Engineer: The target is a glyoxalase/bleomycin resistance protein/dioxygenase from Verrucomicrobiota.

Target sequence: MTFTEVSFTSYPATDLAASRAFYENVLGLKPGMVIPMENGAGWVEYELGSHTFGIGKSDSWDHGVCCALETDDFDAAVAALKKAGTQFVMEPFDCPGCRMALVLDPAGNKLMIHHRKTQQ

Starting nanobody: EVQLVESGGGLVQPGGSLRLSCAASGFLLGLATVGWFRQAPGQEREFVALIRPRDGSTDYEDSAKGRFTISRDNAKNTVYLQMNSLKPEDTGVYFCAATIFIPGGDGELQYWGQGTQVTVSS

Predicted complex (target, then binder):
């Protein structure tokens, strides 16, 4: 298995409108994907060159800071993490366009293992 | 695999107490909103109580206030519902549910346990 890129990095927001104003008005970032949700929750992505920076708010889940690493072999990556005794925040899960798992590194940082499904 | 397993149900007389457990595997419960719901025969599933991540704030349906207490033990990855002063109308199957948010635009997902029976009868 090989990790090929950082798929995205995300920071949580407690007030999504305030966070958007900071990134968009103070820093001048232009939003790409914007997914509004109920009660001020949502997800916003900012494209910076070849990299994606996201912010998200959810009242139902404390996702925290997250970094997503893209792998070319998801099953091998998960197997290696399980062999090492890694703590899973979310075990392997199948999304419409991806496969993912969410783990903690030794310092307790959230790390997403991500694999894009092949476009055909 | 994400799973929620309820336990602690049983038969009890009116005025009695029960403690229900919801044990999670495949994810950390402390990061999710966890709720208890009940379904009486022939009725729709109704909200009972929930506990939120972070500050652990709670909400209860009106008839549960003052009688039921929801709590979380992160070390055991388990949420509890302490039910006191039970009444015949509390009879039903009790389900726990958890909501998870997937960063990256995939939204929120809800998972349910299979339920535990609570029967309150004289």
């Amino acid at each position: 298995m090989t990790f090929t890129e950082v798929s995205f990095t995300s920071y949580p927001a407690t007030d999504l409108a305030a966070s958007r104003a900071f990134y968009e008005n103070v820093l001048g970032l232009k939003p790409g994907m914007v997914i509004p949700m109920e009660n001020g929750a949502g997800w916003v992505e900012y494209e910076l060159g070849s990299h994606t920076f996201g912010i998200g708010k959810s009242d139902s889940w404390d996702h925290g800071v997250c970094c997503a690493l893209e792998t070319d072999d998801f099953d091998a990556a998960v197997a290696a993490l399980k062999k090492a005794g890694t703590q899973f925040v979310m075990e392997p899960f199948d999304c419409p366009g991806c496969r993912m798992a969410l783990v903690l590194d030794p310092a307790g940082n959230k790390l997403m293992i991500h694999h894009r499904k092949t476009q055909q | 695999e994400v799973q929620l397993v309820e336990s602690g149900g049983g038969l009890v007389q009116p005025g009695g107490s029960l403690r229900l457990s919801c044990a999670a595997s495949g994810f950390l419960l402390g990061l999710a909103t966890v709720g208890w719901f009940r379904q009486a025969p022939g009725q729709e599933r109704e909200f009972v109580a929930l506990i939120r991540p972070r500050d652990g704030s709670t909400d209860y349906e009106d008839s549960a206030k003052g009688r039921f207490t929801i709590s979380r033990d992160n070390a055991k990855n388990t949420v509890y519902l302490q039910m006191n002063s039970l009444k015949p109308e509390d009879t039903g199957v009790y389900f726990c549910a958890a909501t998870i948010f997937i960063p990256g635009g995939d939204g929120e997902l809800q998972y349910w346990g299979q339920g535990t029976q609570v029967t309150v009868s004289s």

All structures and effects on binding here are model predictions, with nothing measured.

Numbering each chain sequentially, what do the binder replacements Phe27→Ser, Arg54→Tyr and Asp106→Ser do?

Analyst: The starting design, our baseline, has no reliable pose, so the old contacts are unknown. The mutant gives a predicted loss. It cannot be placed reliably either, which leaves the cause open.

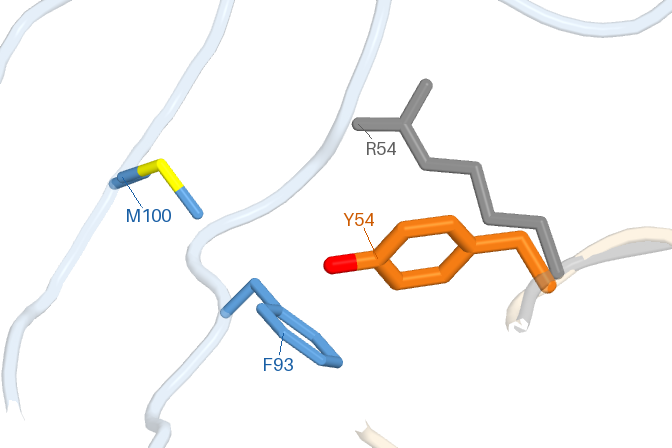
Arg54→Tyr overlaid near target Phe93 and Met100, with the old side chain gray, the new one orange and target residues blue. Throughout, dashed lines are the polar contacts of just the one model drawn; a bond that most other predictions lack is treated as absent in the text.

Engineer: What about Gly104→Trp and Glu108→Ser, both in CDR3?

Analyst: They are predicted to diminish binding. The pose stays uncertain, so no contacts explain why.

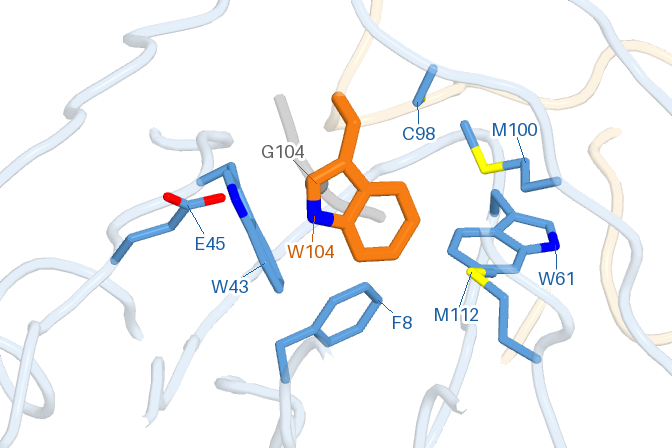
Gly104→Trp with target residues including Phe8, Trp43 and Trp61.

Engineer: And one replacement in each loop, Gly26→Lys, Arg54→Asn and Gly107→Ser?

Analyst: That is a predicted loss too, again without a dependable structure to interpret. The start remains the baseline.

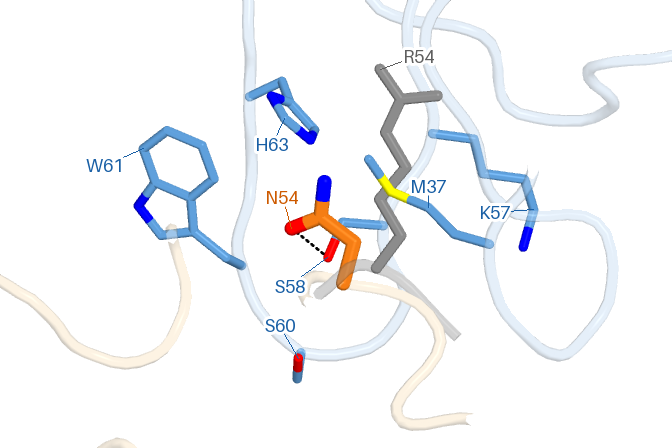
Arg54→Asn overlaid near target Ser58, Ser60, Trp61 and His63.

Engineer: How do Leu28→Ile and Leu31→Phe in CDR1 fare with Tyr111→Trp in CDR3?

Analyst: They bring a large predicted gain and become the baseline, now with a credible pose. Binder Ile28 rests against target Phe88 and Val89, with a backbone hydrogen bond to Val89. Phe31 meets target Asp62, Val89, Leu104 and Lys110, while Trp111 lies on target Met90. The ring at 31 may fill its partly hydrophobic site better than leucine, but no single replacement can take the credit.

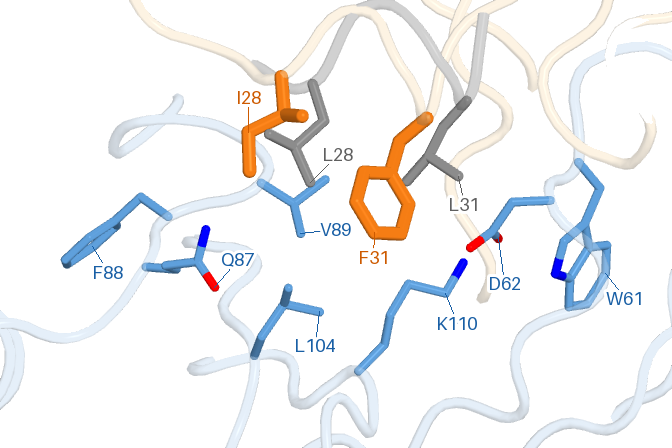
Leu31→Phe and Leu28→Ile with target Asp62, Phe88, Val89, Leu104 and Lys110.

Engineer: From there, what happens with Thr33→Val, Arg54→Lys and Asp106→Gly?

Analyst: Thr33 hydrogen-bonds to the target's Ser60 and Asp59 backbone. Arg54 lies against target Asp62 and hydrogen-bonds to His63, and Asp106 grazes target Met100. The predicted loss is large, and the pose becomes uncertain. Valine resembles threonine in shape but lacks its hydroxyl, so lost hydrogen bonding is one plausible cause.

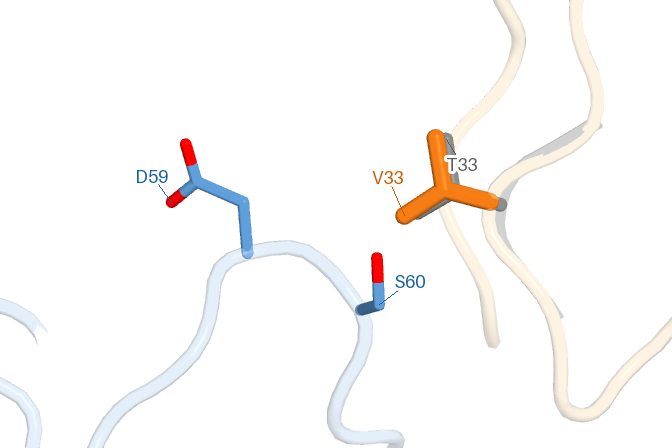
Thr33→Val overlaid on the baseline pose beside target Asp59 and Ser60.

Engineer: What about Arg54→His, Gly105→Leu and Leu109→His?

Analyst: Arg54 has its bond to target His63, Gly105 brushes target Ile35 and Trp43, and Leu109 sits on target Phe93. The mutant is predicted to diminish binding sharply. Both histidines keep their predecessors' neighbours, and Leu105 only skims Trp43. The His63 hydrogen bond goes, as does the backbone bond from binder Phe101 to target Ser60. Those losses may outweigh new contacts from binder Thr99 and Glu108.

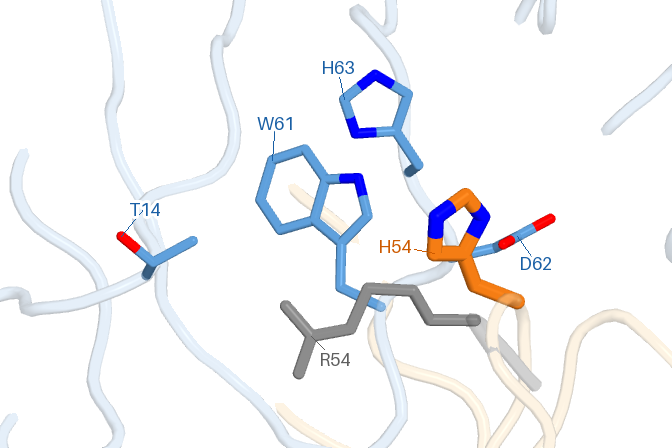
Arg54→His with target Trp61, Asp62 and His63.

Engineer: Suppose CDR3 takes Phe101→Gln, Pro103→Val and Glu108→Gln.

Analyst: Phe101 nestles among target Met37, Trp43, Ser58, Ser60 and Trp61, and Pro103 against target Phe8, Trp43, Trp61 and Cys66. Glu108 touches target Met37 and hydrogen-bonds to Ser58. A large predicted loss follows, with no trustworthy pose. This aromatic patch probably suits a phenyl ring and a rigid proline better than a polar amide and a more flexible backbone, though Gln108 may contribute.

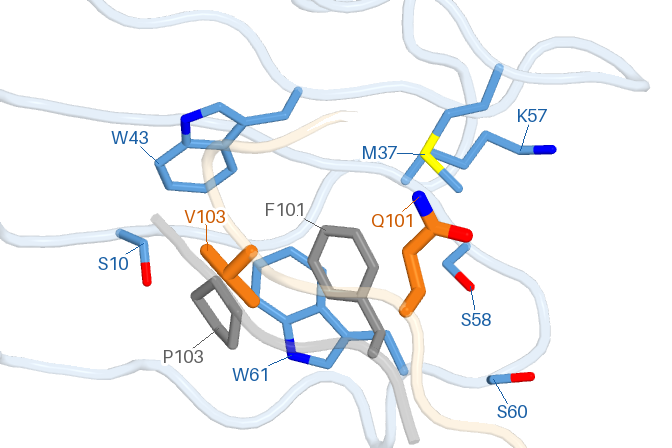
Phe101→Gln and Pro103→Val overlaid on the baseline pose near target Met37, Trp43 and Trp61.

Engineer: What do Ile28→Leu, Phe31→Tyr and Gly105→Tyr do?

Analyst: Ile28 sits on target Phe88 and Val89, Phe31 occupies the site around target Leu104, and Gly105 hardly reaches the target. The mutant is predicted to boost binding and becomes the baseline. Leu28 and Tyr31 keep the same partners, while Tyr105 now lies on target Phe93, Cys95 and Met100. Binder Val2 and Asp106 also pick up target Met90 and Ile35, respectively. Covering more hydrophobic surface with Tyr105 is a likely explanation, although that replacement is not isolated.

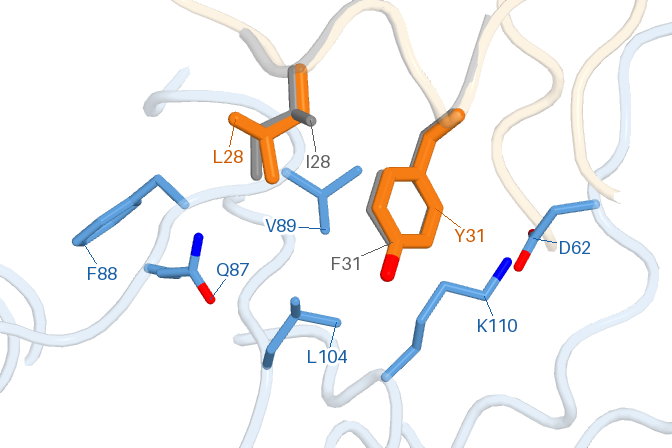
Phe31→Tyr and Ile28→Leu with target Asp62, Phe88, Val89 and Leu104.

Engineer: How about Thr33→Glu with Leu109→Phe?

Analyst: Thr33 hydrogen-bonds to target Asp59 and Ser60, and Leu109 leans on target Phe93. The result is a large predicted loss. Glu33 loses those bonds and puts a negative charge beside Asp59, while Phe109 finds no stable partner. Binder Arg54 also lets go of target His63. Repulsion and lost contacts probably outweigh the additions, which include a salt bridge from binder Arg52 to Asp59.

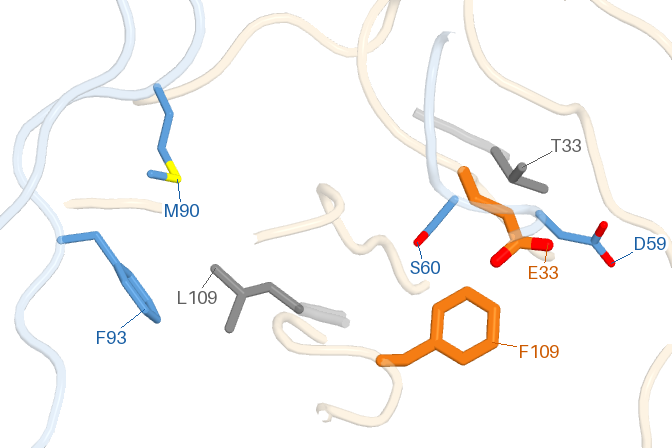
Thr33→Glu and Leu109→Phe with target Asp59, Ser60, Met90 and Phe93.

Engineer: And Gly26→Glu, Phe27→Tyr and Glu108→Asn?

Analyst: Gly26 shares a backbone hydrogen bond with target Glu91, Phe27 touches target Met90, and Glu108 bonds to target Ser58. Together the replacements are predicted to diminish binding greatly, leaving no clear pose. Glu26 might repel Glu91, and the shorter Asn108 might fall short of Ser58.

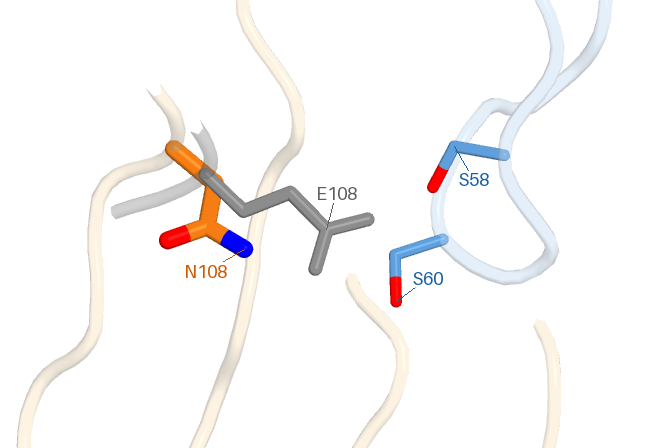
Glu108→Asn overlaid on the baseline pose beside target Ser58 and Ser60.

Engineer: What if Gly26→Glu comes with Asp106→Glu instead?

Analyst: Gly26 has that bond to target Glu91, and Asp106 touches target Ile35. Again the predicted loss is large and the pose unresolved. Suspicion falls on the shared Glu26, through its charge or the loss of glycine's backbone freedom, but it never appears alone.

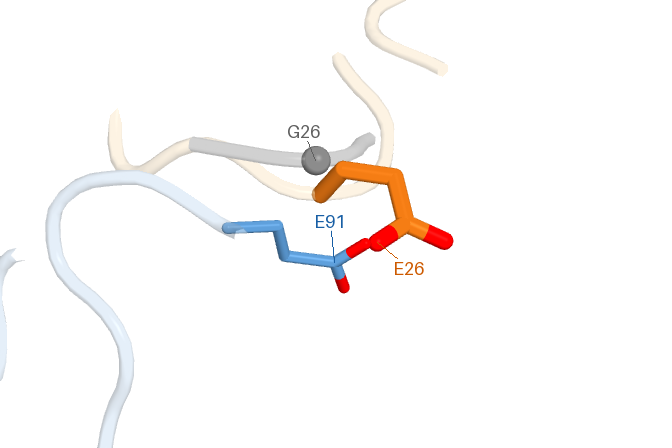
Gly26→Glu overlaid on the baseline pose beside target Glu91.

Engineer: What comes of Phe27→Leu with Pro53→Asn?

Analyst: Phe27 contacts target Met90, and Pro53 in CDR2 lies along target Ser60, Trp61 and Asp62. This pair gives a predicted loss. Leu27 keeps Met90, but Asn53 retains only Ser60, hydrogen-bonding to its backbone. Binder Thr33 loses Ser60 as Thr99 and Phe101 gain contacts there. Proline may help hold this polar region in a better arrangement.

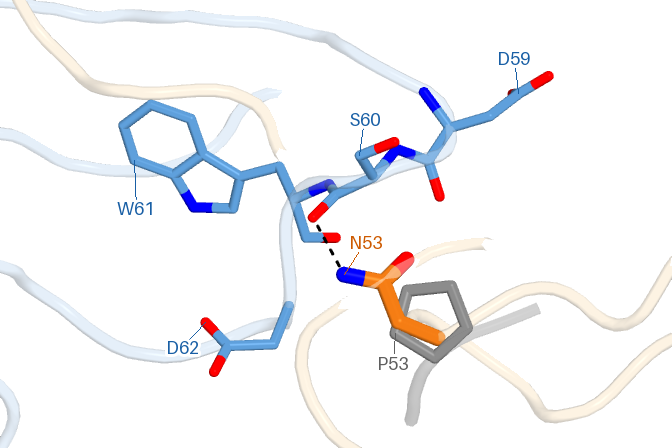
Pro53→Asn with target Asp59, Ser60, Trp61 and Asp62.

Engineer: How do Arg54→Lys, Thr99→Lys and Ile102→Pro compare?

Analyst: Arg54 engages target Asp62 and His63, Thr99 touches target Ser60, and Ile102 meets target Phe93. They give a large predicted loss. Lys54 keeps only Asp62, Lys99 stays on Ser60, and Pro102 shifts to target Met90. Contacts also rearrange around binder Tyr31 and Thr33. Like histidine earlier, lysine misses the His63 bond, suggesting that arginine's reach matters, though proline could also distort CDR3.

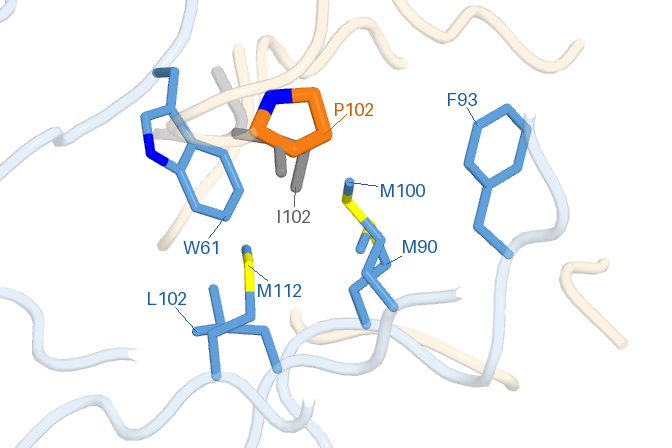
Ile102→Pro with target Trp61, Met90, Phe93 and Met100.

Engineer: What about Leu28→Trp and Tyr31→Trp?

Analyst: Leu28 rests on target Phe88 and Val89, and Tyr31 among target Asp62, Val89, Leu104 and Lys110. The pair is predicted to diminish binding severely, and the binder has no settled placement. One or both tryptophans may be too bulky for these sites.

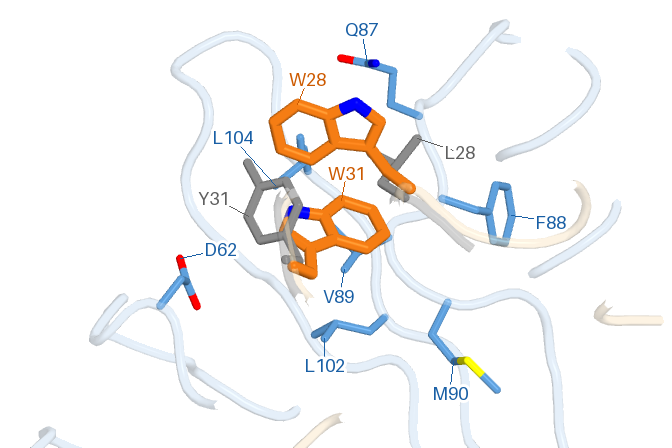
Tyr31→Trp and Leu28→Trp overlaid on the baseline pose near target Asp62, Phe88, Val89 and Leu104.

Engineer: And Pro53→Lys, Ile100→Tyr and Phe101→Tyr?

Analyst: Pro53 lines target Ser60 through Asp62, Ile100 lightly brushes target Ser60 and Val89, and Phe101 sits against target Met37, Trp43, Ser58 and Trp61. The predicted loss is large, with no reliable pose. An added hydroxyl may fit poorly at 101, but removing the proline or enlarging residue 100 could equally be responsible.

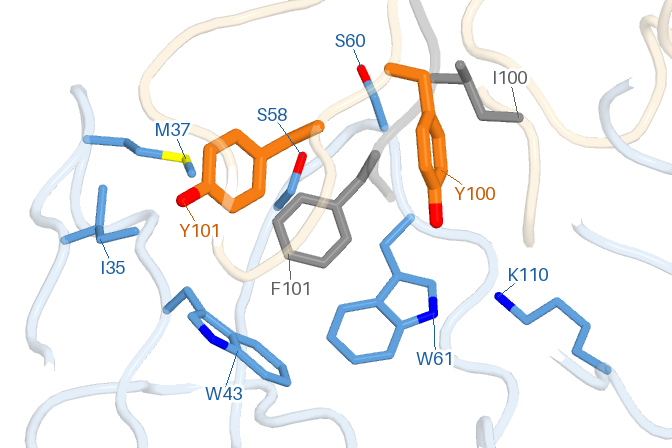
Phe101→Tyr and Ile100→Tyr overlaid on the baseline pose near target Met37, Trp43, Ser60 and Trp61.

Engineer: What do Phe27→Leu and Trp111→Tyr do?

Analyst: Both old rings touch target Met90. The mutant shows a predicted gain and becomes the baseline. Both smaller side chains keep that contact, and binder Leu109 joins them as Val2 withdraws. They may fit around the methionine more comfortably, though the contacts change too little to be sure. Leu27 appearing here also suggests that Asn53 is the likelier culprit in their earlier pairing.

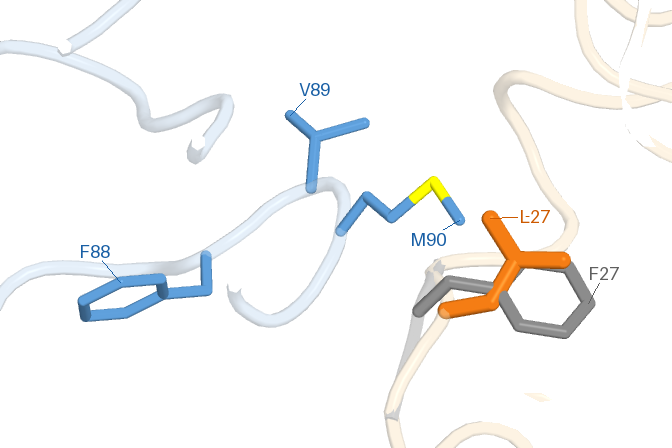
Phe27→Leu with target Phe88, Val89 and Met90.

Engineer: How about Gly26→Asn, Tyr31→Trp and Thr99→Tyr?

Analyst: Gly26 bonds to the backbone of target Glu91, Tyr31 sits by target Val89 and Leu104, and Thr99 touches target Ser60. This is predicted to diminish binding greatly, and the pose is uncertain. All three add bulk, so crowding is plausible, consistent with the earlier losses involving Glu26 or Trp31.

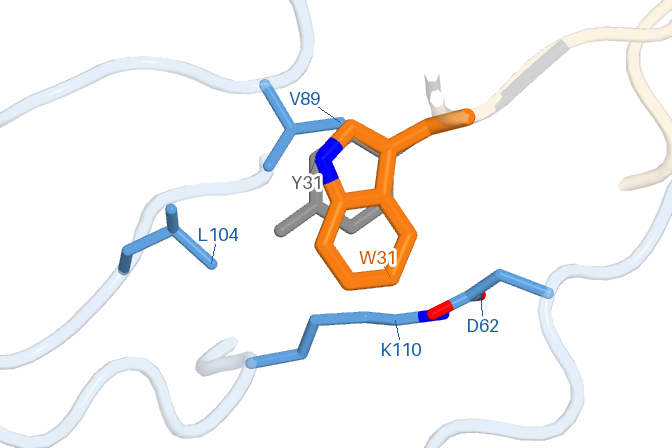
Tyr31→Trp overlaid on the baseline pose near target Asp62, Val89, Leu104 and Lys110.

Engineer: Which design comes out best overall?

Analyst: The baseline reached through Phe27→Leu and Trp111→Tyr: EVQLVESGGGLVQPGGSLRLSCAASGLLLGYATVGWFRQAPGQEREFVALIRPRDGSTDYEDSAKGRFTISRDNAKNTVYLQMNSLKPEDTGVYFCAATIFIPGYDGELQYWGQGTQVTVSS

It shows a large predicted gain over the start and has a confidently modelled interface. Positions 28 and 111 are back to their starting residues, so the net replacements are Phe27→Leu, Leu31→Tyr and Gly105→Tyr.

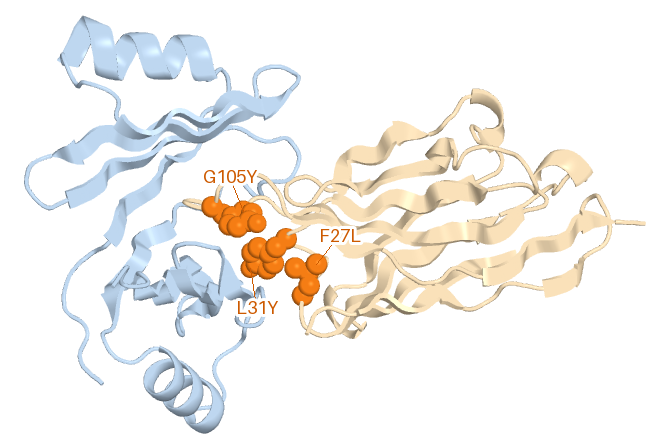
The whole final complex, with the target pale blue, the binder pale orange and side chains that differ from the start as orange spheres.

Engineer: So what does this target want from a binder?

Analyst: The predictions favor well-fitted hydrophobic side chains around a few hydrogen bonds, though every preference is inferred from grouped replacements. Binder Leu27, Leu28, Ile102, Leu109 and Tyr111 cover the target's Phe88 to Phe93 stretch. A single aromatic ring suits binder position 31, and tyrosine at 105 reaches target Phe93, Cys95 and Met100. Binder Phe101 and Pro103 fit against target Trp43 and Trp61.

Along the target's Ser58 to His63 loop, they favor a binder with a small hydroxyl side chain at 33, proline at 53, arginine at 54 and glutamate at 108. Backbone bonds from binder Gly26, Leu28 and Phe101 complete the interface. They argue against acidic residues at 26 or 33, near the target's own acids, against tryptophan at 28 or 31, and against added polarity at 101.